The starting design is a 63-residue minibinder with three helices, set against a bacterial protein of the ribonuclease HI family.

Target sequence: MVLFCDGASRGNPGPGAYGYVLYHNEEIVFEEGQCLGTVTNNTAEYQGLIKGLASALKHGATAITVKSDSELMVRQLNGIYKVKAPHIQLLFQEAKTLLREFKSIEILHIRREQNKKADALCNQALDKF

Starting binder: SFEFELRQFYLEVNDAPSAAEVFQLYEIYLEEFKSKGASESDLRELKRLFKSRLASFGIFVSN

Computed backbone of the complex, before any changes:
């Protein structure tokens, strides 16, 4: 399955939301956007990933391709950057725990223009509250 | 040069939720930079990024 995930905050920290879209064979399996209260942007990005991975497992995925426009998160998950920020350390460990449940993992950095659906789900959640 | 490590610091420190975490991150990176023999120019840039993020919380430090 392919997971597009995103997070947004209005202020950093500020009111935030996550969004994700889960695809199988180019068809949407599930999508979700939800408010997170006051968070940093990278906290929101990690929550979109965590919620999306949990959804993929619930829908029977054994292989996952993750697509995110967060350079920092993608580099951290691929082991290029170490997580030194205290507020991200637990979220990083949660993400790694979920990733270990898949038989095959790919984590790709994409441009913001390639993540429009996940971004829209974030903004729709924030606009509603 | 430390351009790779400075990019990592820039991305993490600008997401710090409080001034306290800005200080924690700066200490972690400063110790790493010193241990790896960072130049005066690299150390100066690290401090500039640190001061810039602190200023967003209304905190101004000298030198």
């Amino acid at each position: 399955m392919v997971l597009f995930c995103d997070g947004a905050s209005r202020g950093n920290p500020g009111p935030g939301a996550y969004g994700y879209v889960l695809y199988h064979n180019e068809e949407i399996v599930f999508e979700e956007g939800q408010c997170l209260g006051t968070v940093t942007n990278n906290t929101a990005e990690y929550q979109g990933l965590i919620k999306g991975l949990a959804s993929a497992l619930k829908h029977g995925a054994t292989a996952i391709t993750v697509k995110s426009d967060s350079e920092l998160m993608v580099r951290q998950l691929n082991g290029i950057y170490k997580v030194k920020a205290p507020h991200i350390q637990l979220l990083f460990q949660e993400a790694k725990t979920l990733l270990r449940e898949f038989k095959s993992i790919e984590i790709l950095h994409i441009r913001r223009e390639q993540n429009k659906k996940a971004d829209a789900l974030c903004n729709q959640a924030l606009d509603k509250f | 040069s430390f351009e790779f490590e400075l990019r990592q610091f820039y991305l993490e420190v600008n997401d710090a939720p409080s001034a306290a975490e800005v200080f924690q991150l700066y200490e972690i990176y400063l110790e790493e930079f010193k241990s790896k023999g960072a130049s005066e120019s690299d150390l100066r840039e690290l401090k500039r990024l640190f001061k810039s993020r602190l200023a967003s919380f209304g905190i101004f430090v000298s030198n």

The binder's first helix runs from target Tyr81 past Glu71 and Leu72 to Asn12 and the Thr40 to Asn42 stretch. Its second helix covers target Lys84 through His87, and its third reaches target Asn12. All structures and effects here are computed predictions, judged at the interface, and none is measured. Every mutation is in the binder and is made on the working design, the best one so far.

Does Q8A+S41A+K47R weaken or strengthen association with the target? Binder Gln8 rests on target Tyr81 and hydrogen-bonds to the Lys82 backbone, while the other two positions make no lasting contact. It is predicted to do neither, so the starting design stays. Ala8 still meets target Tyr81, but the Lys82 bond disappears, as does one from binder Arg53 to target Asn12. Both seem dispensable here.

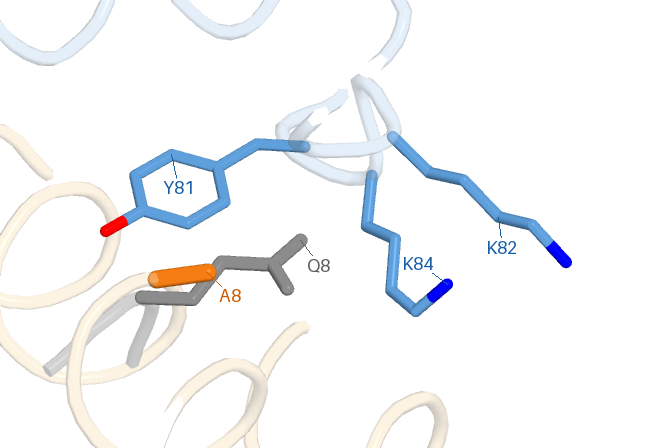
Q8A beside target Tyr81, Lys82 and Lys84, with the old side chain gray, the new one orange and target residues blue. The close-ups each come from a single predicted structure, whose polar contacts are dashed; the text goes by what most predictions agree on, which may be fewer bonds.

In your opinion, does P17L+E21V+Y29F push affinity up or down? Binder Pro17 lies against target Thr40 and His87, Glu21 touches Pro86 and hydrogen-bonds to His87, and Tyr29 meets Lys84. Predicted affinity goes far down. No reliable complex emerges, perhaps because the loop loses its rigid proline just as target His87 loses a polar partner.

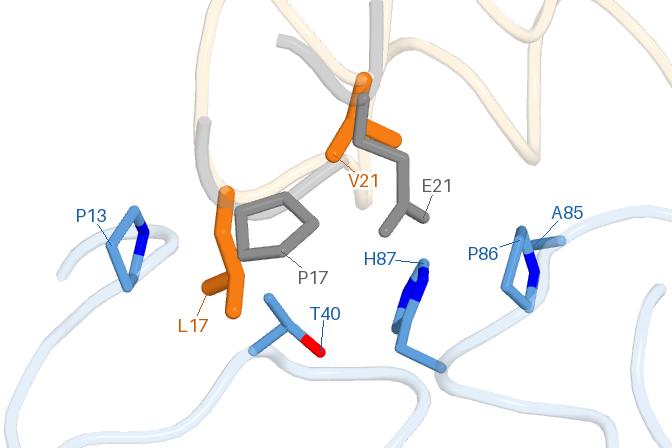
P17L and E21V near target Thr40, Pro86 and His87.

True or false: Q8A+I28V+K36E changes binding very little. Besides binder Gln8, this alters Ile28, which leans on target Lys84, and Lys36, which has no regular partner. True, as modelled, and the variant is set aside. Val28 still reaches target Lys84, while Glu36 only grazes Lys82. Binder Glu32 gains a salt bridge to target Lys82, possibly offsetting the hydrogen bonds lost from Gln8 and Arg53.

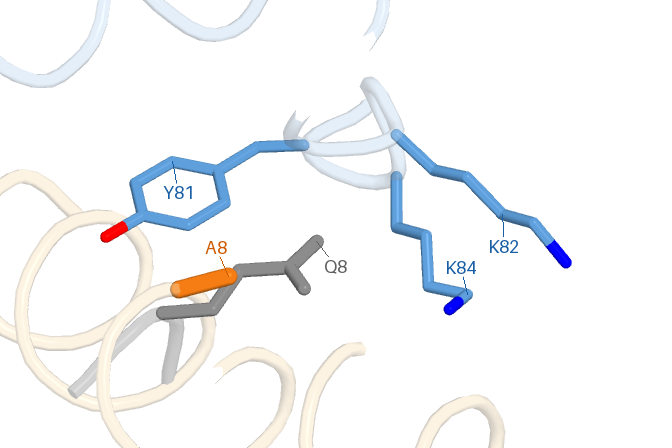
Q8A with target Tyr81, Lys82 and Lys84.

Would F4Y+Q8K+L25P damage binding? Binder Phe4 sits on target Ile80 and Tyr81, Gln8 also on Tyr81, and Leu25 on Lys84 and Ala85. It would, severely, in a prediction that cannot place the binder with confidence. Proline lacks the backbone hydrogen a helix needs, so Pro25 is a plausible culprit.

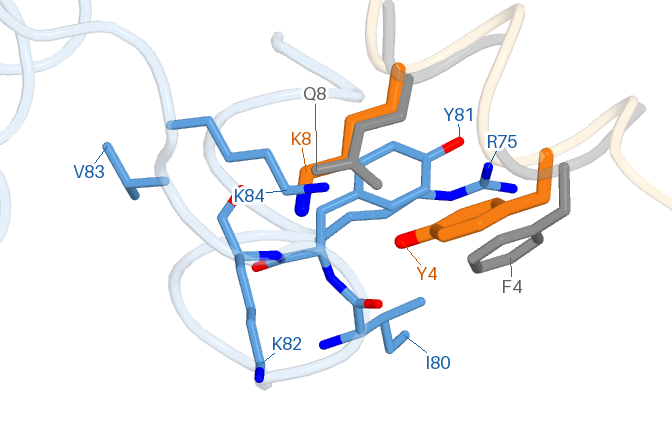
Q8K and F4Y overlaid on the earlier complex, near target Ile80, Tyr81 and Lys82.

If you tried D15L+E21R+Y29K, what would you anticipate? Binder Asp15 hydrogen-bonds to target Asn12, Thr40, His87 and the backbone of Asn41 and Asn42, while Glu21 holds His87 and Tyr29 touches Lys84. A steep decline is predicted, with no dependable bound arrangement. Leucine's side chain cannot form those hydrogen bonds, and the new positive charges may be unwelcome near target Lys84.

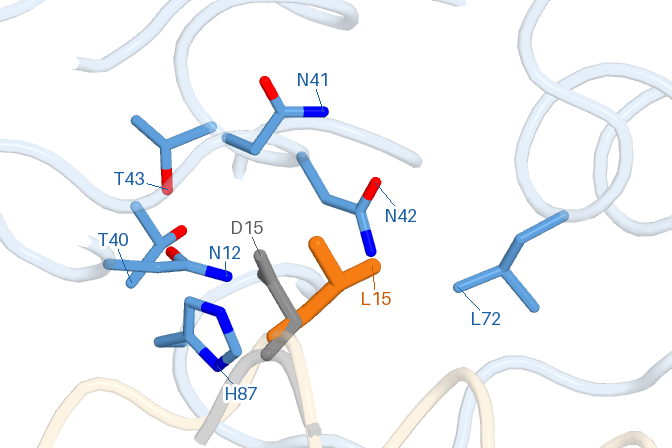
D15L overlaid on the earlier complex, among target Asn12, Thr40, Asn41, Asn42 and His87.

Does E21V+E32N+R53S strengthen or weaken the association? Binder Glu21 bonds to target His87, Glu32 forms a salt bridge with Lys84, and Arg53 bonds to the Asn12 backbone. It plainly weakens the modelled association. Val21 keeps only target Pro86, Asn32 and Ser53 lose their partners, and binder Asp15 lets go of target Asn12. These polar losses probably add up.

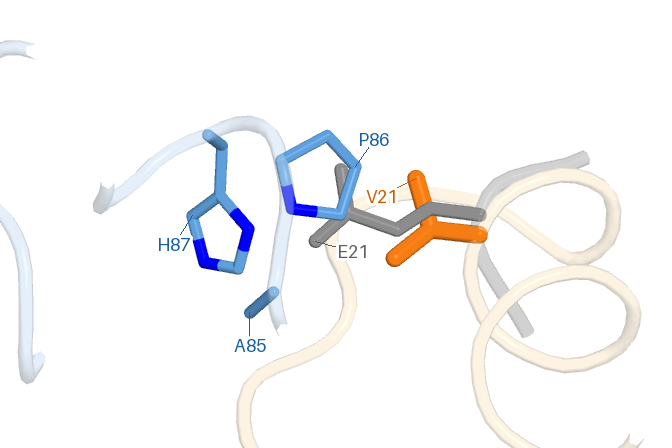
E21V beside target Ala85, Pro86 and His87.

Which way do you think R7M+P17R+E21F moves affinity? Binder Arg7 pairs with target Glu71, and Pro17 and Glu21 both contact His87. Predicted affinity drops sharply, and the binder's placement becomes uncertain. Methionine cannot keep the salt bridge, and two bulky replacements may crowd target His87.

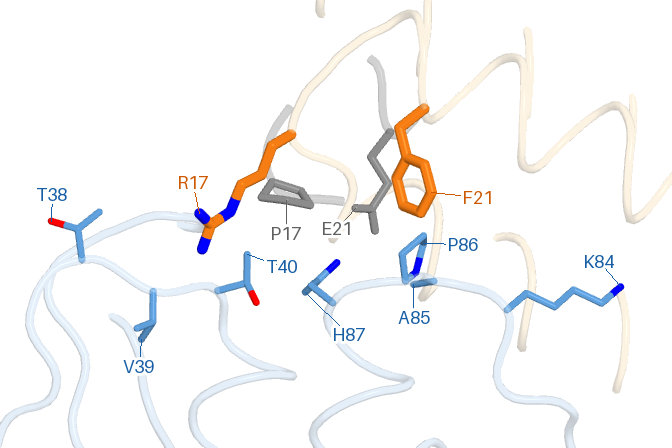
P17R and E21F near target Thr40, Pro86 and His87.

True or false: Q8P+E12M+L25S leaves binding much as it is. Binder Glu12 lies against target Leu72 and hydrogen-bonds to the backbone of Lys84 and Ala85, with Leu25 covering those last two and Gln8 touching Tyr81. False; predicted binding deteriorates greatly, leaving no trustworthy complex. Methionine lacks the carboxylate that accepts backbone hydrogen bonds, and proline may distort the first helix.

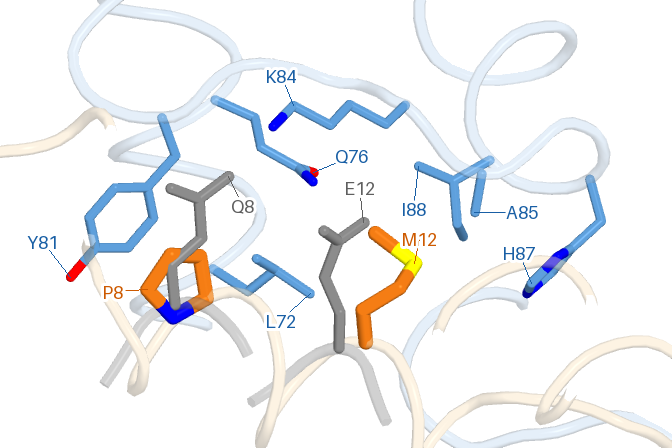
E12M and Q8P near target Leu72, Tyr81, Lys84 and Ala85.

Assess whether E12Y+E21F+Q24L harms binding. Binder Glu12 and Glu21 hydrogen-bond along target Lys84 to His87, whereas Gln24 only brushes Pro86. It does; modelled binding suffers badly and no convincing fit is found. Aromatic rings are probably poor substitutes for the acids along this stretch.

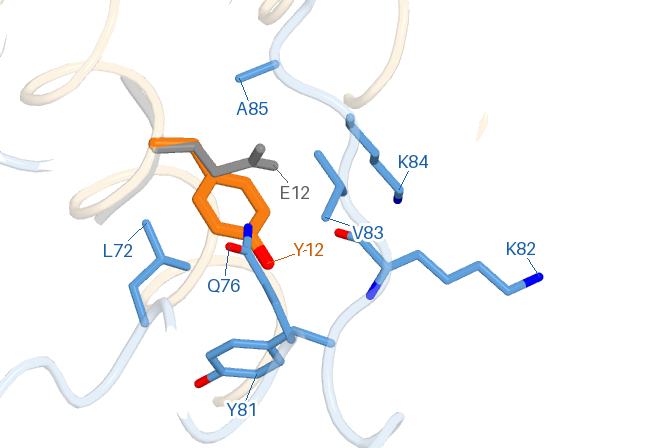
E12Y overlaid on the earlier complex, near target Leu72, Lys84 and Ala85.

What would you expect from Q8F+N14T+P17H? Binder Gln8 contacts target Tyr81 and Lys82, the backbone of Asn14 bonds to Asn12, and Pro17 touches Thr40 and His87. The prediction is a large decline, with the binding geometry left in doubt. Phenylalanine may be too large here, or the other two changes may reshape the turn after the first helix.

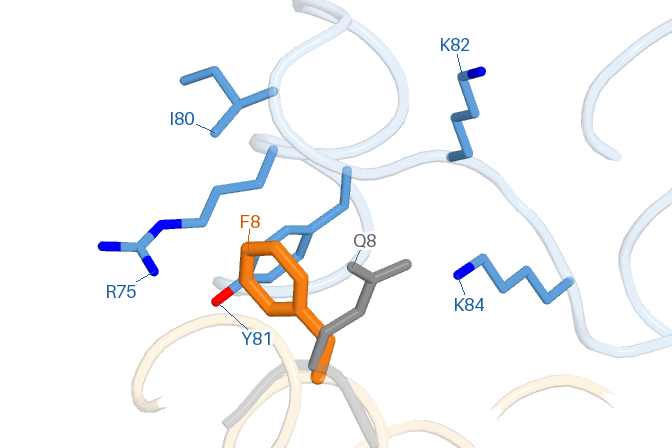
Q8F overlaid on the earlier complex, near target Ile80, Tyr81 and Lys82.

Does E12Y+D15E+Q24M loosen or tighten the association? Binder Glu12 and Asp15 both hydrogen-bond to target backbone, and Gln24 skims Pro86. It loosens the predicted association drastically, and no credible complex remains. Glu15 preserves the charge, but its extra length and the ring of Tyr12 could disturb both sets of bonds.

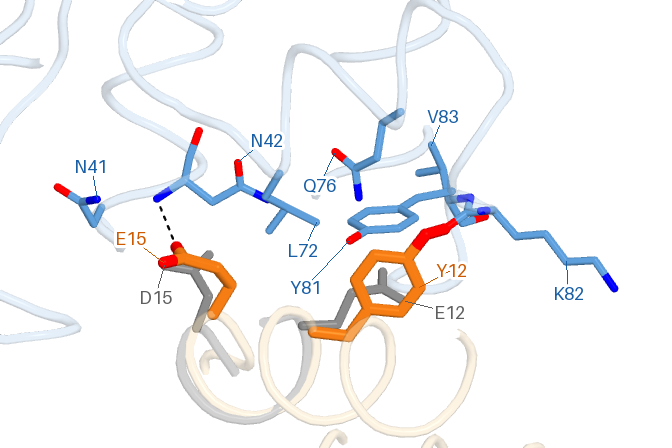
D15E and E12Y near target Asn41, Asn42, Leu72 and Tyr81.

Would you say Q8R+E12K+E21A raises or lowers affinity? The original binder residues bond to target Lys82, to Lys84 and Ala85, and to His87, respectively. It lowers computed affinity greatly, without a well-defined binding position. Removing two acids while adding two bases probably suits this lysine-bearing surface poorly.

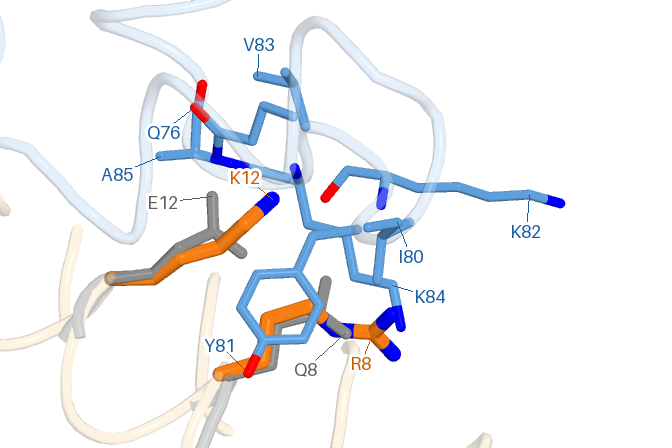
E12K and Q8R overlaid on the earlier complex, near target Tyr81, Lys82, Lys84 and Ala85.

True or false: Q8A+L49M+I59V makes little difference to binding. Binder Gln8 touches target Tyr81 and Lys82, while Leu49 and Ile59 have no persistent target contact. False; predicted binding improves, and this becomes the working design. Ala8 keeps target Tyr81, and Met49 and Val59 stay off the interface. Unlike in the earlier Q8A variants, binder Arg53 keeps its bond to target Asn12. The contacts do not explain the gain, though an indirect effect on the fold is possible.

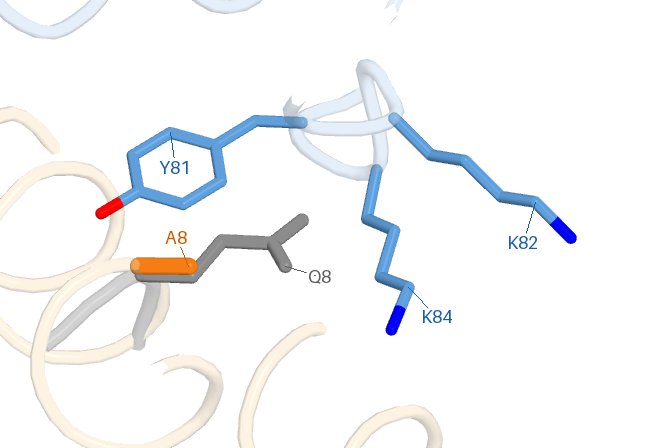
Q8A next to target Tyr81, Lys82 and Lys84.

Does P17A+L25S+Y29F damage binding? Binder Pro17 meets target Thr40 and His87, Leu25 covers Lys84 and Ala85, and Tyr29 adjoins Lys84. It does, heavily, in the prediction, and the binder finds no assured position. A more flexible loop and less nonpolar cover from Ser25 could both contribute.

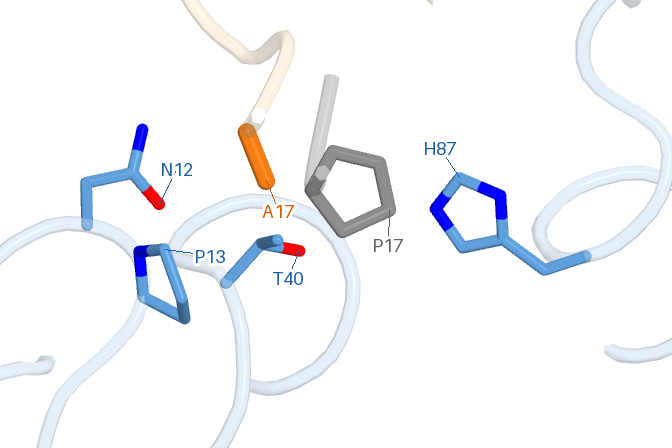
P17A near target Asn12, Pro13, Thr40 and His87.

If you made E12D+E21P+E32D, what outcome would you anticipate? Binder Glu12 bonds to the target backbone at Lys84 and Ala85, Glu21 to His87, and Glu32 pairs with Lys84. A large decline is predicted. Asp32 keeps its salt bridge, but Asp12 hardly reaches its partners and Pro21 has none. Binder Asn14 and Asp15 lose some contacts, and a few new ones apparently fail to compensate. At binder position 12, reach seems to matter along with charge.

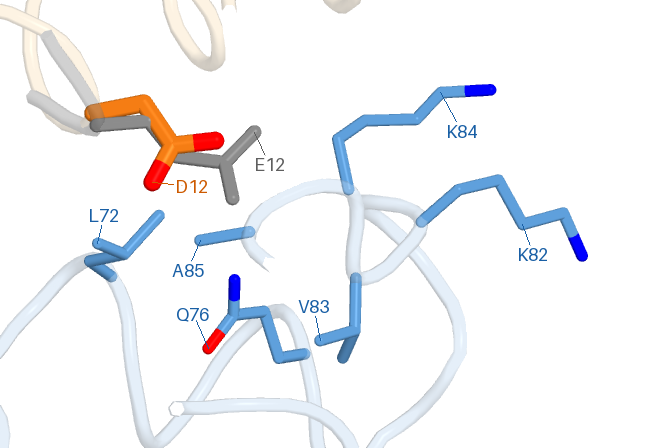
E12D near target Leu72, Lys84 and Ala85.

Does F4I+L6I+F50R weaken or strengthen the association? Binder Phe4 rests on target Ile80 and Tyr81, while Leu6 and Phe50 make no sustained target contact. It strengthens the predicted association, and all three mutations join the working design. Ile4 touches only target Tyr81, which binder Leu11 now reaches too, and Ile6 and Arg50 remain off the interface. The first helix may settle better around that ring, though no single mutation can be credited.

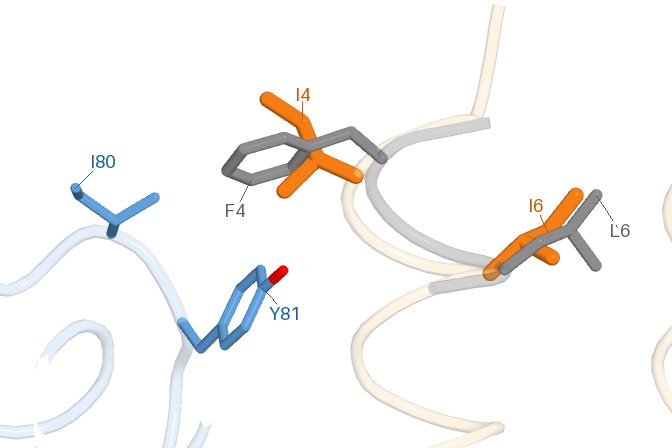
F4I and L6I with target Ile80 and Tyr81.

In your view, does R7F+D15E+F57M push affinity up or down? Binder Arg7 pairs with target Glu71, Asp15 bonds to Asn12, Thr40, Asn41, Asn42 and His87, and Phe57 grazes Pro13. Far down, by prediction. Phe7 loses the salt bridge, Glu15 retains only target Asn42, and Met57 has no partner. Binder Leu11 and Arg53 shed contacts too, suggesting that the lost ion pair and the longer acid unseat the binder.

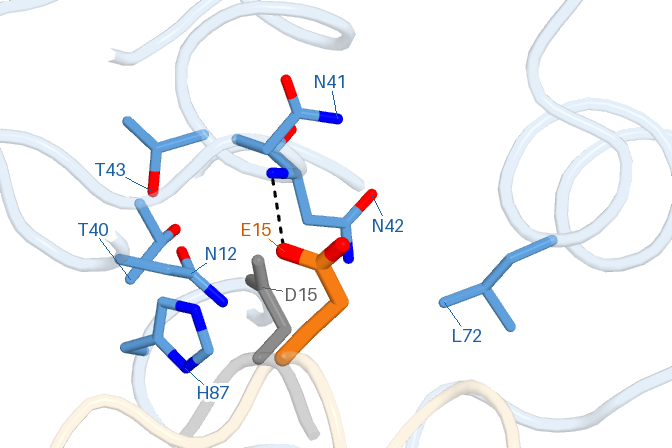
D15E among target Asn12, Thr40, Asn41, Asn42 and His87.

The best design therefore combines Q8A+L49M+I59V with F4I+L6I+F50R. It is predicted to bind far better than the start, with a confidently modelled interface.

Final binder: SFEIEIRAFYLEVNDAPSAAEVFQLYEIYLEEFKSKGASESDLRELKRMRKSRLASFGVFVSN

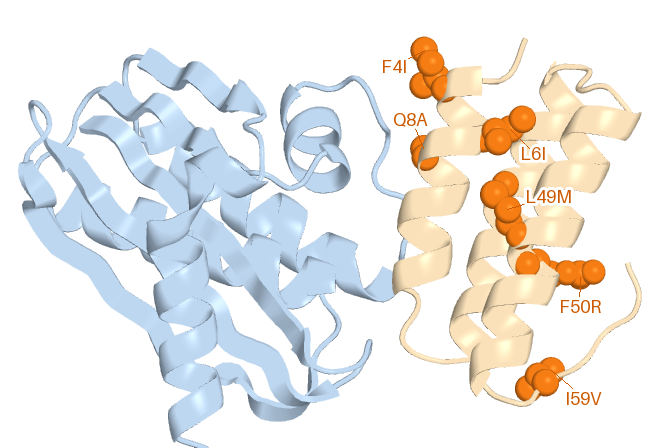
The final complex, with the target pale blue, the binder pale orange and side chains that differ from the start as orange spheres.

Because the mutations always come in groups, the preference at any one position is an inference. The predictions favor two acids of particular lengths on the binder's first helix: Asp15 for the polar site formed by target Asn12, Thr40 to Asn42 and His87, and Glu12 for the backbone of target Lys84 and Ala85. They also favor binder Arg7 opposite target Glu71, Pro17 against Thr40 and His87, Glu21 beside His87, and an acid at binder position 32 near the target lysines.

Around these, the favored packing puts binder Ile4, Ala8 and Leu11 on target Tyr81, and binder Leu25, Ile28 and Tyr29 on target Lys84. Binder positions 4 and 8 tolerate smaller nonpolar side chains, and positions away from the interface are worth varying. The predictions argue against prolines within the helices, added positive charge near target Lys82 and Lys84, and replacing binder Glu12 or Asp15, even with the other acid.